The target is shikimate kinase from Oleidesulfovibrio alaskensis: MERIFLIGARASGKTTAGRILAEKLGWRCADTDEMVQRRAGCSIADMVARDGWPVFREAEAGALQAACALTRVVVSTGGGMVLRADNRAALREGGIVFYLCAPAAVLASRLVLDPVVSQRPSLTGGNPAAEIAAVLAERDTLYRETAHHVVDACQPAAAVAGQMLRLLAAAG

The starting design is a 69-residue minibinder: MFERLVRRFERRVRRGEESLSDLVQRVALALVEEMGEEGKELAKEFSELAERDPEAFVKAFKEFAKKRQ

Modelled complex:
């Protein structure tokens, strides 16, 4: 077991749960959106506004390939990582994939309470709850097809990490 | 590009602003972007070295960056 990938929508808690899981394993942590932003020297929102979604999707795929070169790492991925078939294949071949799953209403409530709404460009430019519901309608099947395990992201981050640890031990 | 990663790392590590893990991730992405599959293989070698011997990794990457100027 060399790599663990976390997939799921915005506000599913991937980054926080991933850090806790990595700490418990004695592993490193990576976040593909952070990798893209550090390399580009700008936010994803700025990149998309300036260069468009296709440029970001290529950078996102490159970050995944770089993450697949790392070992003993928990990798949090962007919500749209699963949109490309080659990314889905790389995730499944490169490690153990957890889908951090929560209902749209739960995710929407987390985004309303989070002042960092501008981290990603809005898909609809409007209501966060409607945007999240649309994202899940499009992507939930892709998340489920890509994941080795589905975990309950309604739990606190520590409990999500504990569930992932138990699933890793059971697969064992 | 690789030369700039070395200068950035040295500056930011001295200030406590960046970890070895951050450098390894930047190096891995730069190698993949610049060299494709060959870059991915090199990134794996550097990542494994960094985990085993952080000082050896920094030295090896500096030498690599110098040759690729």
């Amino acid at each position: 077991m060399e790599r663990i990938f976390l997939i799921g929508a915005r506000a599913s808690g991937k980054t926080t749960a991933g850090r806790i899981l990595a700490e418990k394993l004695g592993w490193r942590c990576a976040d593909t959106d952070e990798m893209v932003q550090r390399r580009a020297g700008c936010s994803i929102a700025d990149m998309v506004a300036r260069d468009g979604w296709p440029v970001f999707r290529e950078a996102e795929a490159g970050a995944l390939q770089a993450a697949c070169a790392l070992t003993r790492v928990v990798v949090s991925t962007g919500g749209g990582m699963v949109l490309r078939a080659d990314n889905r294949a790389a995730l499944r071949e490169g490690g153990i994939v957890f889908y951090l799953c929560a209902p749209a209403a739960v995710l929407a409530s987390r985004l309303v309470l989070d002042p960092v709404v501008s981290q990603r460009p809005s898909l609809t430019g409007g209501n966060p709850a409607a945007e999240i519901a649309a994202v899940l309608a499009e992507r939930d099947t892709l998340y489920r097809e890509t994941a080795h395990h589905v975990v309950d992201a309604c739990q606190p981050a520590a409990a999500v990490a504990g569930q992932m640890l138990r699933l890793l031990a059971a697969a064992g | 590009m690789f030369e700039r990663l070395v200068r950035r790392f040295e500056r930011r590590v001295r200030r406590g602003e960046e970890s070895l893990s951050d450098l390894v991730q930047r190096v891995a992405l730069a190698l993949v972007e610049e060299m494709g599959e060959e870059g991915k293989e090199l990134a794996k070698e550097f990542s494994e070295l960094a985990e085993r011997d952080p000082e050896a990794f920094v030295k090896a990457f500096k030498e690599f960056a110098k040759k690729r100027q």

The site on the target combines a strand (Arg28, Cys29, Ala30), two helical stretches (Met35, Arg38 and Arg39 in one, Gly62 to Ala69 in the other) and loop residues (Glu2, Leu70, Thr71, Arg72). The binder meets it mainly with its second and third helices. All structures and outcomes here are computed predictions, not measurements. Each trial edits the best design so far, called the incumbent.

Lys44, in the binder's third helix, rests against target Ala69. Is the K44R variant predicted to outperform the incumbent?

No, predicted binding is on par, and Lys44 stays. Arginine only grazes target Cys68 and Ala69, so exchanging one long, positive side chain for another seems to matter little here.

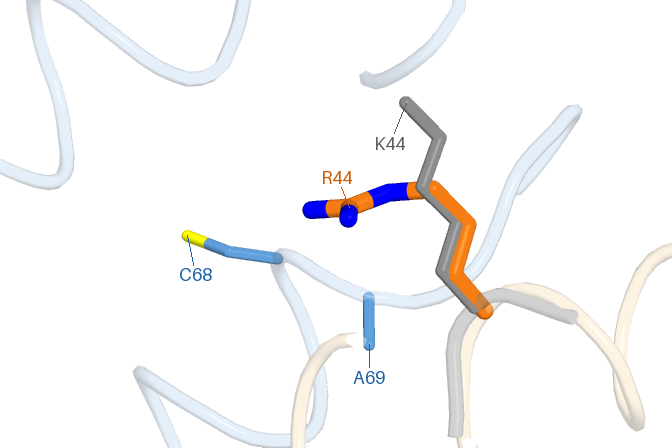
Binder edit K44R beside target Cys68 and Ala69, with the old side chain gray, the new one orange and target residues blue. These views use one predicted model apiece and draw its polar contacts as dashes; the discussion ignores those that don't recur across predictions.

In the binder's second helix, Gln25 hydrogen-bonds to target Arg38 and the Cys29 backbone and lies against target Ala30. The binder's own Ala30 just brushes target Arg39. Which way does predicted binding move with Q25H/A30L?

Sharply downward, and both edits are dropped. The variant cannot be placed reliably on the target, so its contacts are unknown. A rigid histidine ring may fail to reproduce glutamine's hydrogen bonds, or leucine may crowd its neighbours; this trial cannot separate the two.

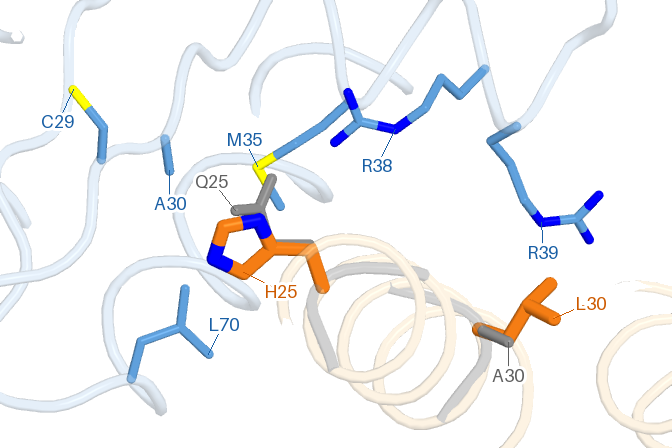
Q25H/A30L overlaid on the earlier design's pose, near target Cys29, Ala30, Met35, Arg38 and Arg39.

Binder Met1, in a loop at the chain's start, makes only glancing contact with target Arg39. Is predicted binding impaired by M1Y?

Yes, it is impaired, and Met1 stays. The tyrosine variant has no dependable bound arrangement, and so marginal an original contact does not explain why.

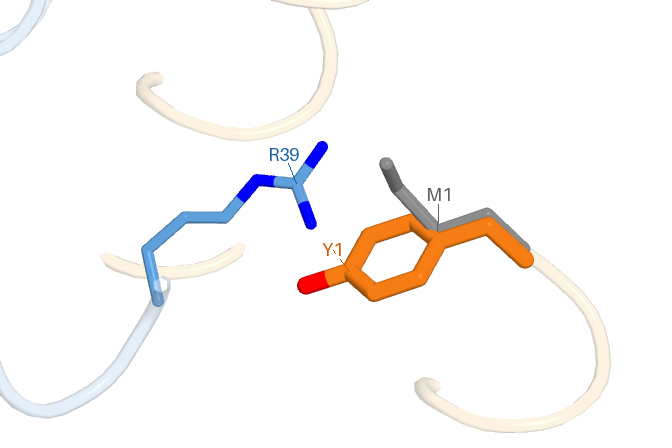
M1Y beside target Arg39.

Binder Gln25 still contacts target Cys29, Ala30 and Arg38. Is it correct to say that Q25W beats the incumbent in predicted binding?

No, it falls far short and is discarded, with its placement left uncertain. Tryptophan's bulky rings probably fit poorly between the target's strand and helix, and would give up the hydrogen bonds of glutamine's amide.

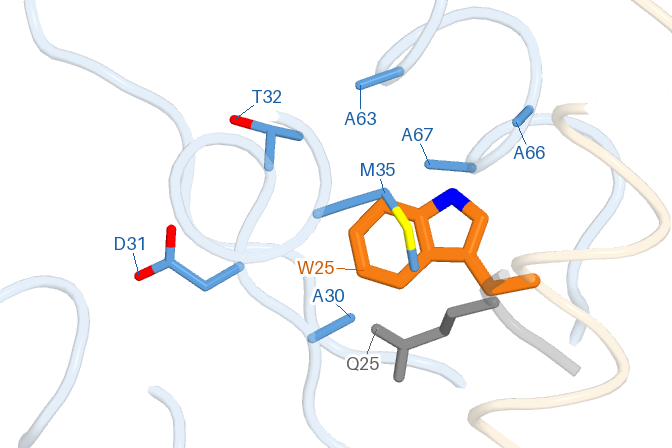
Q25W among target residues including Ala30, Met35, Ala63 and Ala66.

Val32, in the binder's second helix, sits against target Gln65 and Ala66. Glu51, in its third, hydrogen-bonds to target Thr71 and forms a salt bridge with target Arg72. In which direction does V32L/E51Q shift modelled binding?

Steeply downward, and neither edit is kept. No trustworthy complex emerges. Either the added bulk at position 32 or the lost charge at position 51 could be responsible.

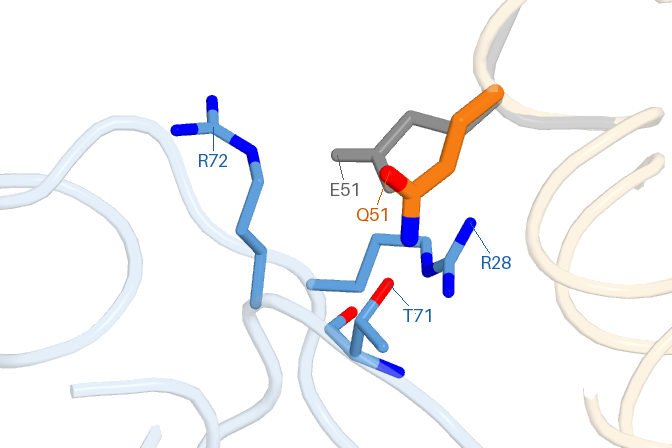
E51Q overlaid on the earlier design's pose, with target Arg28, Thr71 and Arg72.

Is predicted binding impaired by V32L alone, which enlarges the binder side chain facing target Gln65 and Ala66?

Yes, severely, and Val32 stays. Again the binder finds no settled position. Valine likely fits closely against the target helix, leaving no room for leucine. This edit suffices to explain the preceding loss, so the effect of E51Q remains unknown.

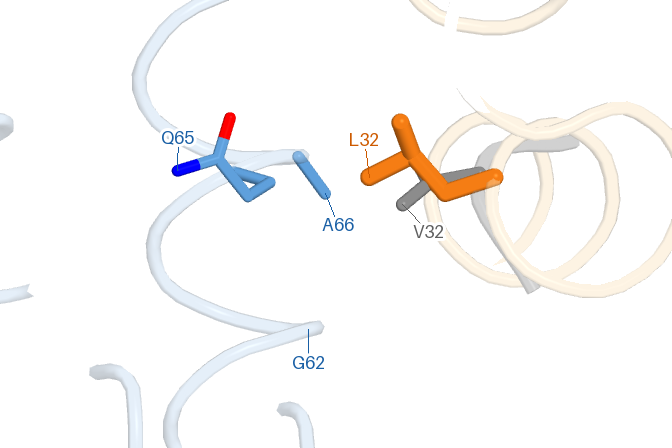
V32L overlaid on the earlier design's pose, with target Gly62, Gln65 and Ala66.

Binder Glu51 reaches target Thr71 and Arg72, and E51D shortens it while keeping its charge. Is this variant expected to bind better than the incumbent?

Yes, and it becomes the incumbent. Asp51 keeps the hydrogen bond to target Thr71, but its salt bridge is with target Arg28 instead of Arg72. Binder Ser47 gains hydrogen bonds to target Thr71, and binder Lys44 pairs with target Glu2. Meanwhile binder Ala28 and Leu29 lose touch with target Ala66 and Gly62, respectively. The shorter acid may let the third helix sit more snugly against the target's strand and loop.

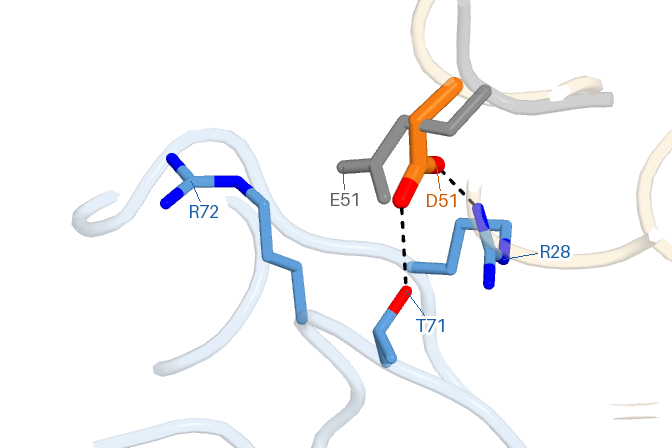
E51D with target Arg28, Thr71 and Arg72.

Val24, in the binder's second helix, skims target Arg28 and Leu70. What is the direction of any change in predicted binding with V24K?

Strongly downward, so Val24 stays. The bound geometry is too uncertain to read, but a long, positive side chain would plausibly be unwelcome beside the target's positive Arg28 and nonpolar Leu70.

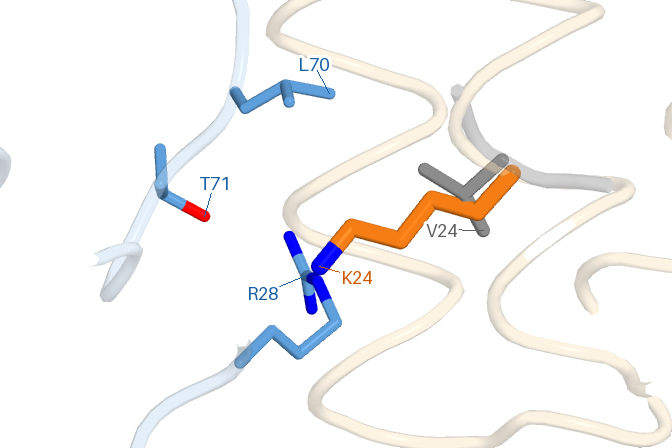
V24K overlaid on the earlier design's pose, with target Arg28, Leu70 and Thr71.

Val13, in the binder's first helix, has no lasting target contact, while binder Gln25 engages target Cys29, Ala30 and Arg38. Does V13S/Q25I impair computed binding?

Not at all; it is enhanced, and both edits carry forward. Ser13 likewise makes no regular contact. Ile25 nestles against target Ala30 and Met35, and binder Val24 now leans on target Arg28. Nonpolar contact may more than repay the lost hydrogen bonds, although neither edit is tested alone.

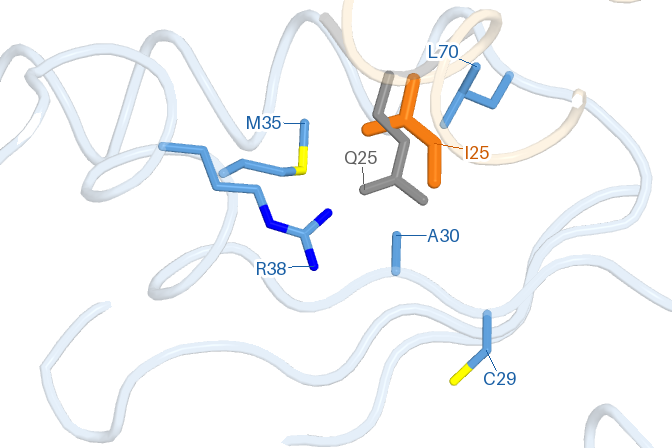
Q25I with target Cys29, Ala30, Met35, Arg38 and Leu70.

Arg26, in the binder's second helix, lies against target Arg38, which is also positive. Does R26D outperform the incumbent in predicted binding?

It does, and it is carried forward. Asp26 forms a salt bridge with target Arg38, so the gain probably comes from turning repulsion into attraction. That arginine also trades binder Asp22 for binder Glu18 as a partner, and ends up near the binder's positive Arg8 and Arg12.

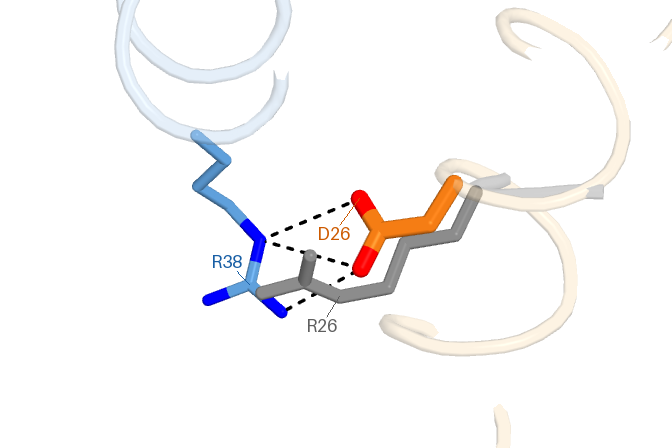
R26D beside target Arg38.

In this incumbent, binder Lys44 only brushes target Ala69. Which way does K44R move predicted binding now?

Neither way appreciably, and Lys44 stays. Arg44 comes near the like charge of target Arg3, apparently at little cost.

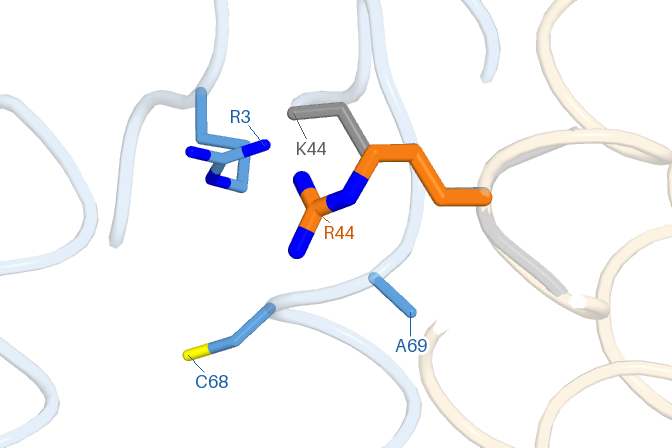
K44R with target Arg3, Cys68 and Ala69.

Glu3, in the binder's first helix, has no consistent partner on the target, and binder Asp26 pairs with target Arg38. Is modelled binding impaired by E3R/D26R?

Yes, and both edits are rejected. Arg3 of the binder finds no partner either. Binder Arg26 again presses against target Arg38, which returns from binder Glu18 to binder Asp22. Since R26D helps on its own, reversing it is the likely cause, though E3R may contribute.

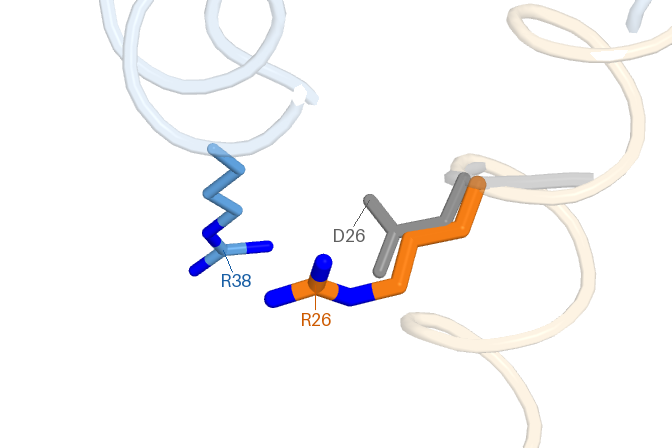
D26R beside target Arg38.

Binder Ile25 makes nonpolar contact with target Ala30 and Met35. Is it correct that I25E is predicted to bind better than the incumbent?

Correct, and it takes over as incumbent. Glu25 retains those contacts and adds a salt bridge to target Arg38. That arginine also regains binder Asp22, releases binder Glu18 and is no longer close to binder Arg12, while binder Ser21 loses contact with target Arg28. Glutamate seems to suit this mixed surface, laying its carbon stem on the nonpolar patch and offering its charged tip to the arginine.

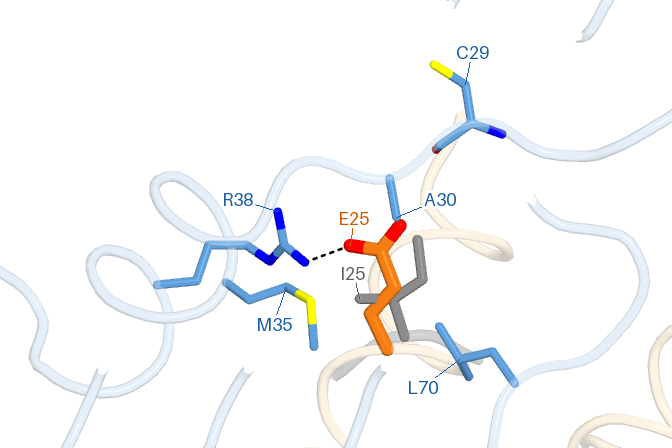
I25E with target Cys29, Ala30, Met35, Arg38 and Leu70.

Binder Lys44 now forms a salt bridge with target Glu2 and touches target Thr71. In which direction, if any, does K44R change computed binding?

There is no clear change, and the incumbent stands. Arg44 keeps the bridge but also approaches target Arg3, so it appears to offer no net advantage.

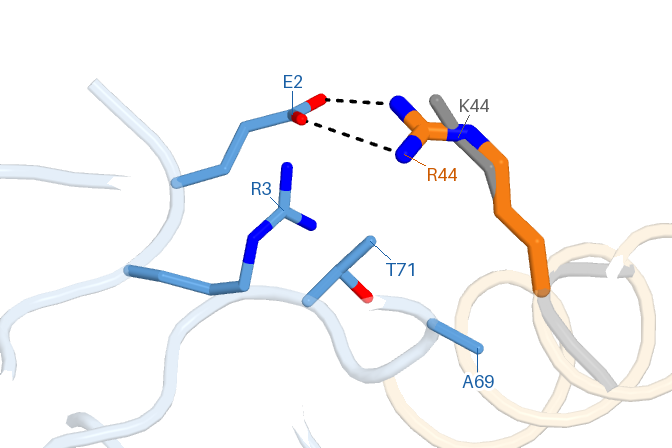
K44R with target Glu2, Arg3, Ala69 and Thr71.

Val27, in the binder's second helix, makes no sustained target contact, while binder Lys44 meets target Glu2 and Thr71. Is predicted binding impaired by V27A/K44R?

No, it is preserved, but without a gain neither edit is kept. Ala27 also stays off the target, and Arg44 sits near target Arg3 without bridging to Glu2. This suggests that the bridge is dispensable.

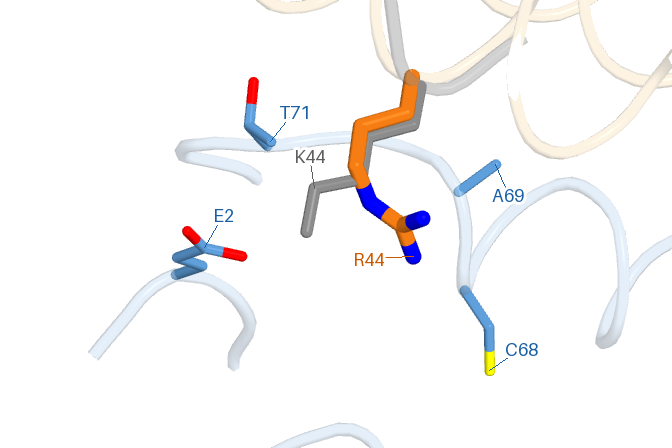
K44R with target Glu2, Cys68, Ala69 and Thr71.

Leu20, early in the binder's second helix, has no persistent contact with the target. Is L20P predicted to outperform the incumbent?

No, it underperforms, and Leu20 stays. Pro20 does not engage the target either, but binder Asp22 no longer lies snugly against target Arg38. Proline restricts the backbone and removes leucine's nonpolar bulk, so it may disturb the binder's own structure; the contacts alone do not settle this.

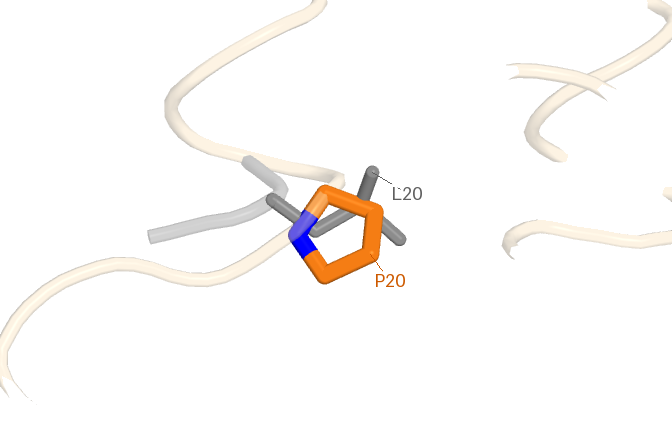
L20P, with no target residue close enough to be drawn.

The best design overall carries V13S/Q25E/R26D/E51D. It has a confidently modelled interface and is predicted to bind far better than the starting design: MFERLVRRFERRSRRGEESLSDLVEDVALALVEEMGEEGKELAKEFSELADRDPEAFVKAFKEFAKKRQ

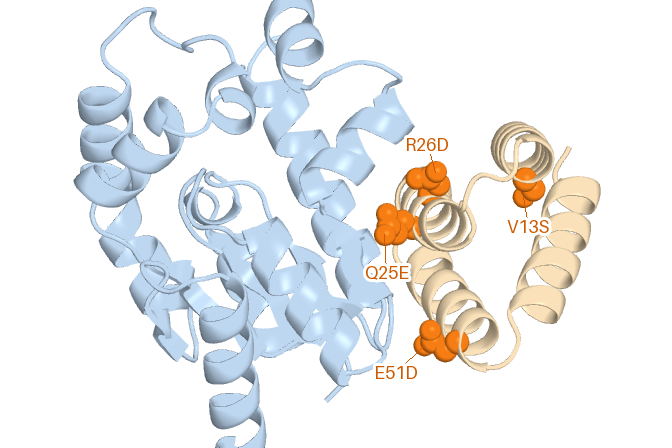
The whole final complex, with the target pale blue, the binder pale orange and the side chains that differ from the start as orange spheres.

Against this target, the predictions favor acids that meet its arginines. On the binder's second helix, Asp22, Glu25 and Asp26 gather around target Arg38, and binder Glu33 pairs with target Arg39. Position 25 also covers target Ala30 and Met35, and glutamate serves both roles best among the residues tried. On the third helix, the short Asp51 is preferred to glutamate, joining binder Ser47 in engaging target Arg28 and Thr71.

Binder Ala28, Leu29 and Val32 supply nonpolar contact around target Ala66, with compact valine strongly favored over leucine at position 32. Position 44 accepts lysine or arginine about equally. The predictions argue against positive charge at binder positions 24 and 26, a bulky ring at 25, tyrosine at 1 and proline at 20.